# Designing a minibinder against ZapA

The target is cell division protein ZapA from Niveibacterium.

Target sequence: MESVDFSVLGREYSVTMKPEERESFLTAVMMVDTKMREFEARTKAASDTLAVMTAINIAHELVQLQSGAGLDLPGYRRRMTAMGERIDAALAQQETLF

Starting binder sequence: QSLEIRPKNPGGGLSRRELLFLAYLIRLIASARVLIFADNPEEAEEAISEAEEAVDEAIEEAES

Co-folded model of the target and the binder:
């Protein structure tokens, strides 16, 4: 395990991961940051809105990948949706404080 | 095994909003990793499982 530094929308983060996963992880981060910056250039949206817009775009690319050998794409989409629903529910509880 | 993404210099504890944004970011990076692992189902599954654990942990921390 090693510490890996990266940035998204100019904010710096770190993560601990296996050394052999470092390069593919940083590639994924670069894809995300690139997409978010593209949306940021076209809109004046806040960072959480940019994250949602980017997630929709990447989900669309996953749909186009349906022929991947051995991948359970319908299952992966369902799990991504479930994670998003959990996060949305937690955010909605914060909003009820107003 | 969970993926612990954290701001590098948070200046203190993470707020609930910051933790929920991190959860969105973790999920988003996992989606990109599945695209990268299109020919490797074991790596794709690991990436999603790690993200699910990390999202759950971020939400639990935000709710604590």
């Amino acid at each position: 395990m090693e510490s890996v530094d990266f940035s998204v929308l100019g904010r710096e983060y770190s993560v601990t991961m296996k050394p052999e996963e470092r390069e593919s992880f940083l590639t994924a981060v670069m894809m995300v940051d690139t997409k978010m910056r593209e949306f940021e250039a076209r809109t004046k949206a806040a960072s959480d809105t940019l994250a949602v817009m980017t997630a929709i775009n990447i989900a669309h690319e996953l749909v186009q990948l349906q022929s991947g050998a051995g991948l359970d794409l319908p299952g992966y989409r369902r799990r991504m949706t479930a994670m998003g629903e959990r996060i949305d529910a937690a955010l909605a509880q914060q909003e009820t404080l107003f | 095994q969970s993926l612990e993404i954290r701001p590098k210099n948070p200046g203190g504890g993470l707020s609930r909003r910051e933790l929920l944004f991190l959860a969105y970011l973790i999920r988003l990076i996992a989606s990109a990793r599945v695209l990268i692992f299109a020919d490797n189902p074991e790596e794709a599954e690991e990436a999603i499982s790690e993200a699910e654990e990390a999202v759950d942990e971020a939400i639990e921390e935000a709710e604590s």

Every structure and binding outcome described here was predicted by computation, and none was measured.

## Round 1: E4L and L35F

Relative to the starting design, E4L and L35F made the predicted interaction neither stronger nor weaker. Binder position 4, in the N-terminal loop, only grazed the target's Ser14 to Thr16 as either residue. In helix 1, Leu35 had rested on target Met31, Glu61 and Leu62, whereas phenylalanine kept Met31 and turned to Ser67. The larger ring seemed to exchange contacts without improving them. The starting design was retained.

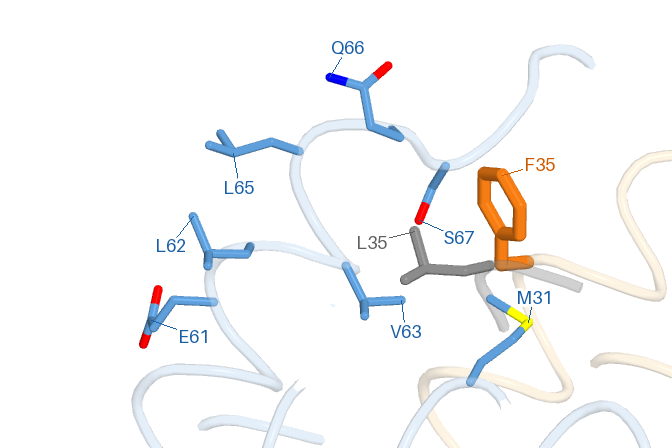
L35F is shown near target Met31, Glu61, Leu62 and Ser67, with the old side chain gray, the new one orange and target residues blue. These views use one predicted model apiece and draw its polar contacts as dashes; the discussion ignores those that don't recur across predictions.

## Round 2: L25A and I59R

In predicted binding, L25A and I59R made the binder far inferior to the best design so far. Leu25 in helix 1 had packed against the target's Val8 and Tyr13, and Ile59 in helix 2 against its Arg86 and Ile87. The variant could not be placed reliably, so its contacts were unknown. Alanine may have left a cavity, and arginine may have been repelled by target Arg86. Neither swap was kept.

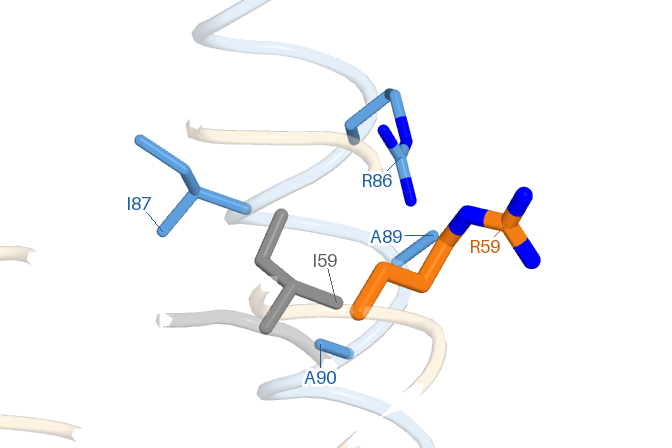
I59R is shown beside target Arg86, Ile87 and Ala90, with the variant laid onto the earlier design's pose.

## Round 3: R27L and S31I

R27L and S31I, both in helix 1, were set against the best design so far, and the predicted advantage went to the variant. Arg27 had hydrogen-bonded to the backbone of target Met80 and lain along Met80, Met83 and Gly84. Leucine gave up that bond, kept both methionines and reached Ile87. Ser31 had met only target Ile58, while isoleucine added Leu62 and Met80.

These surroundings were largely hydrophobic, so replacing charged and polar groups probably made burial more favorable. The individual contributions could not be separated, and both swaps were carried forward.

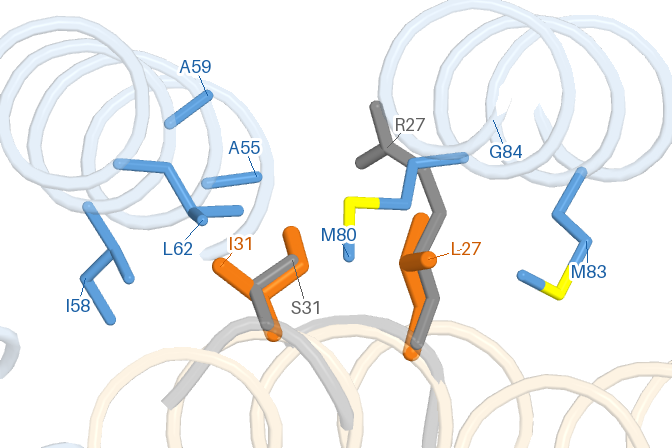
R27L and S31I are shown among target Ile58, Leu62, Met80 and Met83.

## Round 4: E4D, I29L, S49D and I59S

With E4D, I29L, S49D and I59S, predicted binding moved sharply downward from the best design so far. Loop residue Asp4 remained peripheral, and Asp49 in helix 2 turned a hydrogen bond with target Arg79 into a salt bridge. In helix 1, Leu29 kept target Phe25 and Val29 but traded Phe6 for Ala28 and Val32. Ser59 still met target Arg86 but no longer reached Ile87.

Elsewhere, binder Arg33 lost its salt bridge to target Glu21 and its packing on Phe25. Disturbed packing plausibly outweighed the new charge pair, and the set was dropped.

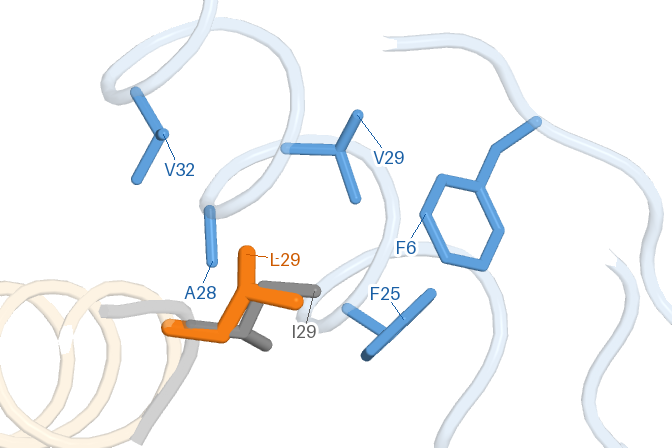
I29L is shown among target Phe6, Phe25, Ala28, Val29 and Val32.

## Round 5: G13P, L28A, F37L and I48L

The binder bearing G13P, L28A, F37L and I48L was predicted to engage the target more tightly than the best design so far. In helix 1, Ala28 kept the leucine's contacts with target Val32 and Ala55 but released Thr54, and Leu37 only brushed the Ser24 on which phenylalanine had rested. Leu48 in helix 2 met target Tyr76, Arg79 and Met80, as isoleucine had. Loop position 13 made no lasting contact either way.

Binder Ala32 gained target Ile58, and binder Ile5 gained Phe25. The smaller residue at 28 may have let the helix settle, or proline may have stiffened the loop, but neither was tested alone. All four swaps were carried forward.

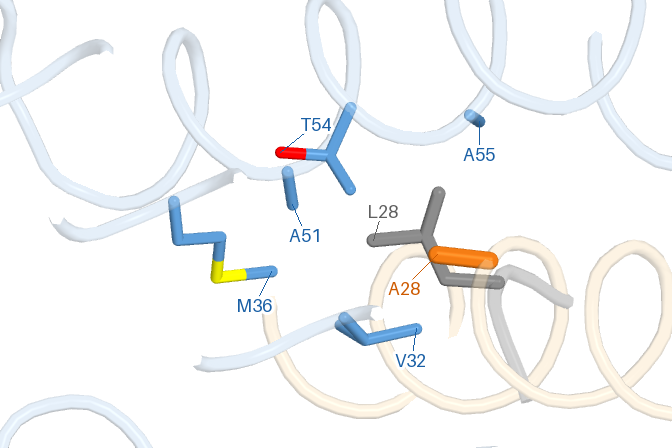
L28A is shown facing target Val32, Thr54 and Ala55.

## Round 6: R16L and E45Y

Relative to the best design so far, R16L and E45Y made the predicted interaction weaker. Arg16 in helix 1 had hydrogen-bonded to the backbone of target Ala90, whereas leucine simply lay against Gln94. In helix 2, Tyr45 retained the backbone hydrogen bond to target Tyr76 and packed on that residue, but forfeited glutamate's salt bridge with Arg79. The added packing apparently did not repay the lost polar interactions, and both swaps were discarded.

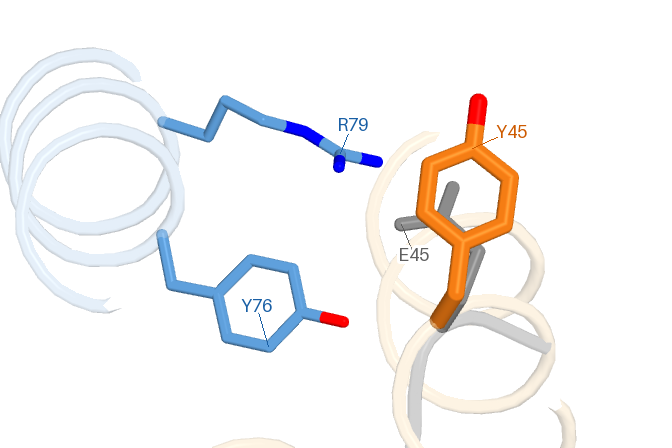
E45Y is shown next to target Tyr76 and Arg79.

## Round 7: L35H and P41A

For binding the target, L35H and P41A were predicted to leave the binder on par with the best design so far. His35 kept target Leu62 and Leu65 and exchanged Glu61 for Met31. Early in helix 2, Pro41 had packed on target Gly70 and Leu71, which alanine only skimmed. Together with round 1, this suggested that position 35 tolerated quite different bulky side chains. The swaps were not adopted.

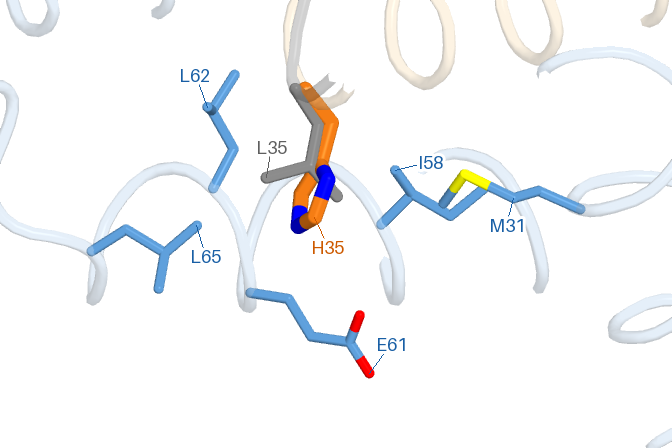
L35H is shown near target Met31, Glu61, Leu62 and Leu65.

## Round 8: L37T and A44M

When L37T and A44M were compared with the best design so far, the predicted advantage stayed with the existing design. Thr37 lost leucine's already faint contact with target Ser24. In helix 2, Met44 packed on target Leu71 and Tyr76, which alanine had hardly reached. However, binder Val34 lost its packing on that tyrosine, Glu45 its backbone hydrogen bond to it, and Pro41 its contact with target Gly70. Methionine may have crowded its neighbors. Both swaps were left behind.

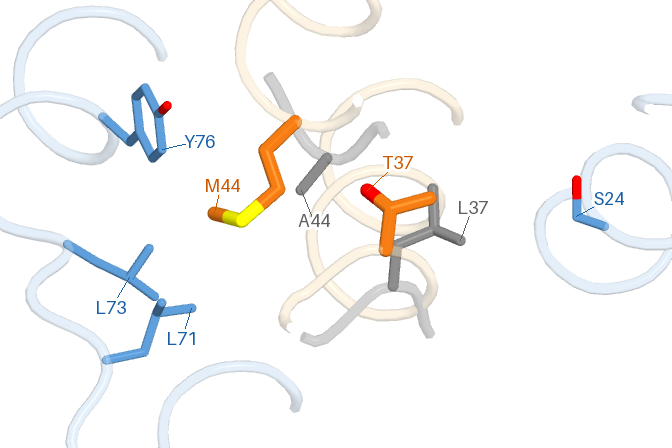
A44M and L37T are shown with target Ser24, Leu71 and Tyr76.

## Round 9: R6W and I36K

For R6W and I36K, the direction of predicted binding was downward from the best design so far. Loop position 6 kept its hydrogen bond to target Ser14, which joined the two backbones and needed no particular side chain. Ile36 in helix 1 had packed on target Thr27 and Ala28, while lysine only grazed Thr27 and Met31. Losing a compact hydrophobic contact was a plausible cause, although tryptophan could have contributed. Neither swap was kept.

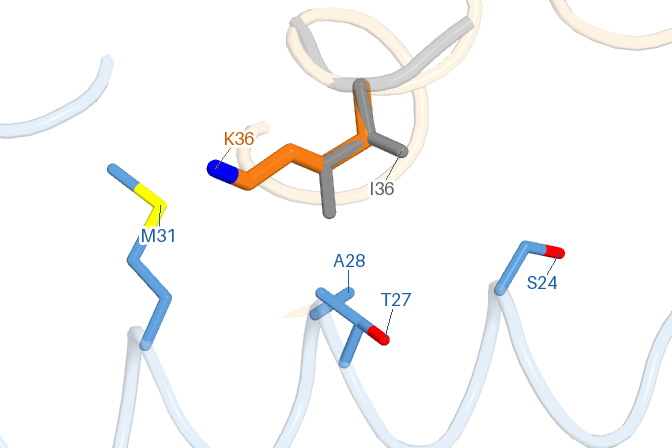
I36K is shown beside target Thr27, Ala28 and Met31.

## Round 10: I5N and E63T

The binder carrying I5N and E63T was expected to engage the target less tightly than the best design so far. Loop residue Ile5 had nestled among the target's Phe6, Tyr13, Val15 and Phe25, and asparagine retained only Tyr13. Binder Leu3 also left target Phe25, and binder Lys8 lost its packing on target Asp5. Position 63, at the end of helix 2, was marginal before and after, so a polar amide in a hydrophobic patch was the likelier problem. The pair was dropped.

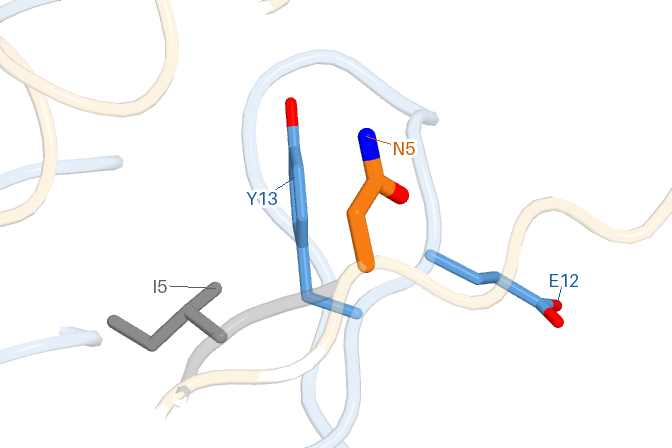
I5N is shown near target Glu12 and Tyr13, with the old binder laid onto the new pose.

## Round 11: L3K, A23K, V34L and E45D

Relative to the best design so far, L3K, A23K, V34L and E45D made the predicted interaction much weaker. No trustworthy bound arrangement emerged, leaving only the old contacts as a guide. The lysines replaced loop residue Leu3, which had met target Val15 and Phe25, and helix 1 residue Ala23, which had met Ile87. Both would have brought charge to nonpolar surfaces.

Also in helix 1, leucine may have overfilled Val34's place among target Leu62, Tyr76 and Met80, while the shorter Asp45 may have struggled to reach Arg79. None of the swaps was retained.

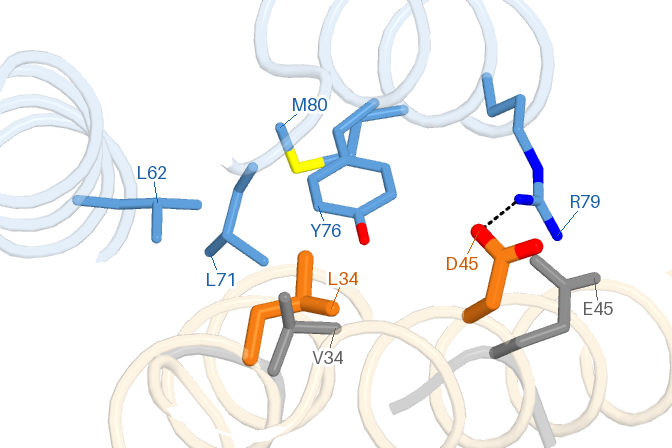
V34L and E45D are shown with target Leu62, Tyr76, Arg79 and Met80.

## Round 12: R6Q, K8M, E50P and I59P

In modelled binding, R6Q, K8M, E50P and I59P left the binder far inferior to the best design so far. Loop residues Gln6 and Met8 preserved the backbone hydrogen bonds to target Ser14 and Glu12, but methionine could not keep lysine's salt bridge with Asp5. Pro50 removed a negative charge near target Glu21, and Pro59 traded target Arg86 and Ile87 for Ala90.

Both prolines fell within helix 2. Because proline cannot donate a backbone hydrogen bond, they probably destabilized it, outweighing any relief of repulsion. The set was discarded.

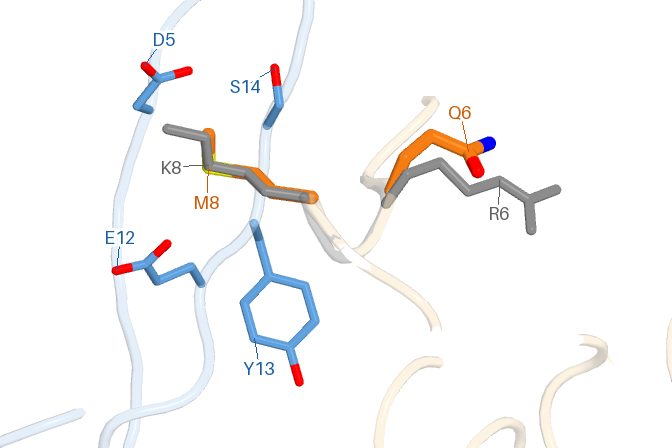
K8M and R6Q are shown along target Asp5, Glu12, Tyr13 and Ser14.

## Round 13: Y24L and A38P

Y24L and A38P faced the best design so far, and the predicted advantage went to the existing design. Tyr24 in helix 1 had packed on target Val52, Ile87 and Leu91 and hydrogen-bonded to Asp88. Leucine picked up Asp48 and Ala51 but lost Leu91 and the hydrogen bond. Position 38, between the helices, stayed peripheral as proline, although binder Glu45 lost its backbone bond to target Tyr76. Tyrosine's combination of ring and hydroxyl probably suited this mixed surface better. Neither swap was adopted.

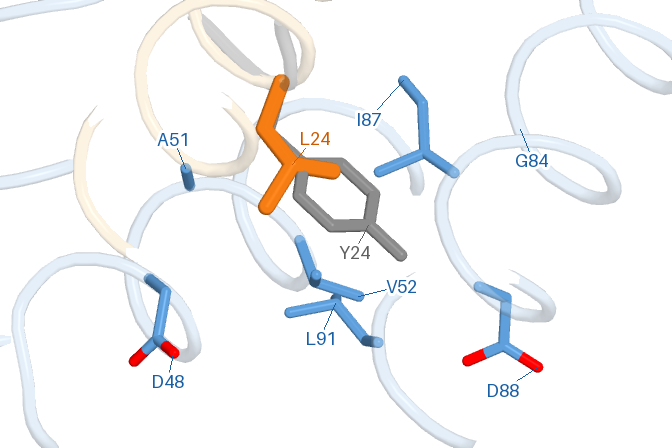
Y24L is shown among target Asp48, Val52, Ile87, Asp88 and Leu91.

## Round 14: F21L and L37F

With F21L and L37F, both in helix 1, predicted binding showed no clear movement from the best design so far. Leu21 kept target Ser47 and Asp48 but lost Ala51, while Phe37 restored packing on Ser24. Either both changes mattered little or they offset each other. The result also hinted that F37L had not driven the gain in round 5. The swaps were not carried forward.

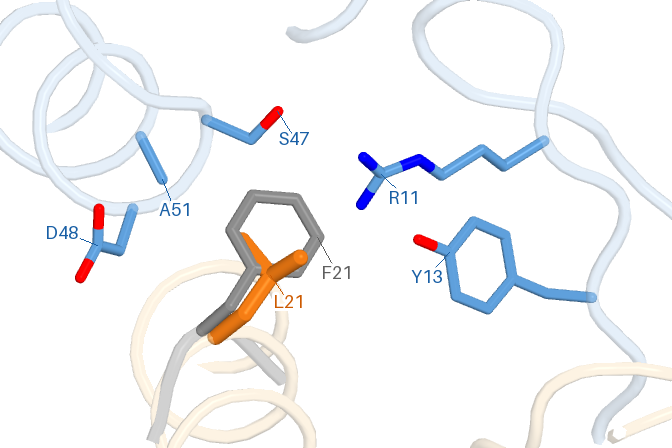
F21L is shown beside target Ser47, Asp48 and Ala51.

## Round 15: R6Y, P7E, A23V and L27Y

The binder bearing R6Y, P7E, A23V and L27Y was predicted to engage the target far less tightly than the best design so far. In the loop, Tyr6 kept the backbone bond to target Ser14, and Glu7 met Tyr13 as proline had. Val23 still packed on target Ile87. Tyr27 kept leucine's contacts with target Met80 and Met83, added Ala55, Gly84 and Ile87, and hydrogen-bonded to the Met80 backbone.

Binder Ile5 lost target Phe6, and Arg16 its bond to target Ala90, but the contacts did not explain so large a fall. Crowding in helix 1 or a looser loop remained possibilities. The set was dropped.

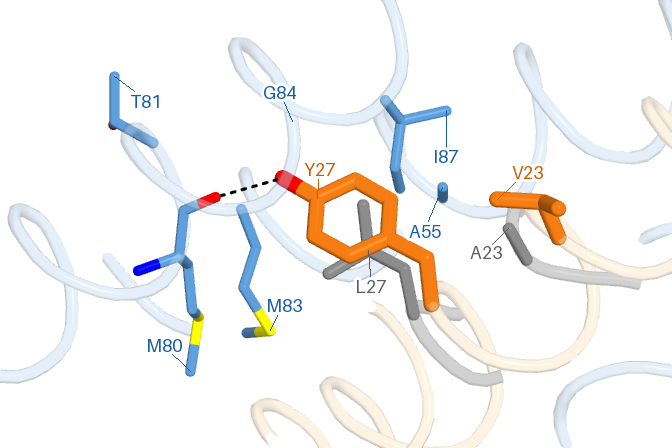
L27Y and A23V are shown among target Ala55, Met80, Met83, Gly84 and Ile87.

## Round 16: E4D and L20I

Relative to the best design so far, E4D and L20I made the predicted interaction stronger. Where Glu4 had only skimmed the target's strand, aspartate hydrogen-bonded to both the backbone and side chain of Thr16. In helix 1, Ile20 kept leucine's contacts with target Ala90 and Leu91, and binder Ile59 gained Ala90.

The shorter acid may have anchored the loop. However, Asp4 had formed no such bonds in round 4, so its effect seemed to depend on context, and L20I could have shared the credit. Both swaps were kept.

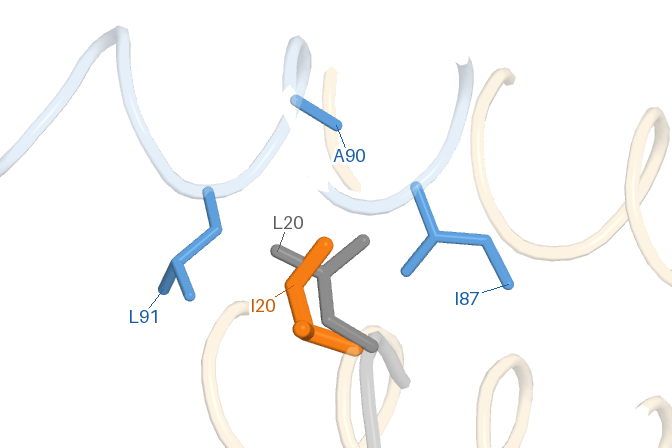
L20I is shown against target Ile87, Ala90 and Leu91.

## The final design

The round 16 design was the best overall, with a confidently modelled interface and far better predicted binding than the start. It carried E4D, G13P, L20I, R27L, L28A, S31I, F37L and I48L.

Final binder sequence: QSLDIRPKNPGGPLSRRELIFLAYLILAIAIARVLILADNPEEAEEALSEAEEAVDEAIEEAES

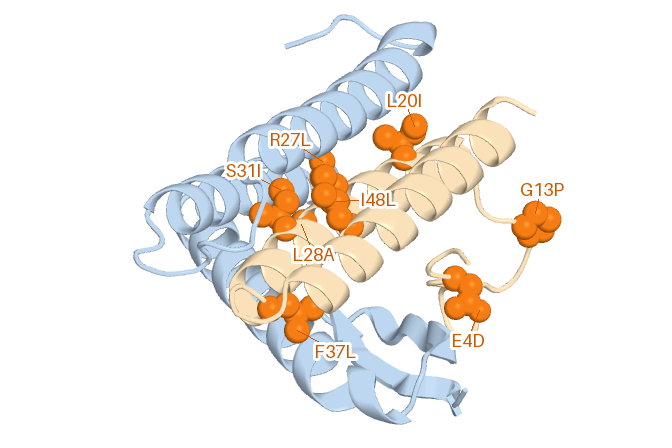
The final complex is shown with the target pale blue, the binder pale orange and the side chains that differ from the start as orange spheres.

## What this target wants from a binder

The predictions favored a hydrophobic face on helix 1 with closely fitted side chains. Binder Leu27, Ile31 and Val34 covered the target's Ile58, Leu62, Met80 and Met83, with small alanines at 23 and 28 and larger aliphatic residues at 25, 29 and 36. Tyr24 supplied both packing and a hydrogen bond to target Asp88. On an unbroken helix 2, Ile59 covered target Arg86 and Ile87, and every variant that replaced it fared far worse, always alongside other swaps.

In the loop, the models favored hydrophobic Leu3 and Ile5, backbone pairing with target Glu12 and Ser14, and Asp4 beside target Thr16. Polar partners framed the interface: binder Lys8 with target Asp5, binder Arg16 with the target Ala90 backbone, and binder Glu45 with target Arg79. Positions 21 and 35 appeared more forgiving.

Because swaps were always tested in groups, these preferences remained inferences. The predictions argued against polar or charged residues at 3, 5, 23, 36 and 59, prolines in the body of helix 2, and extra bulk at 27 or 44, even when it added contacts.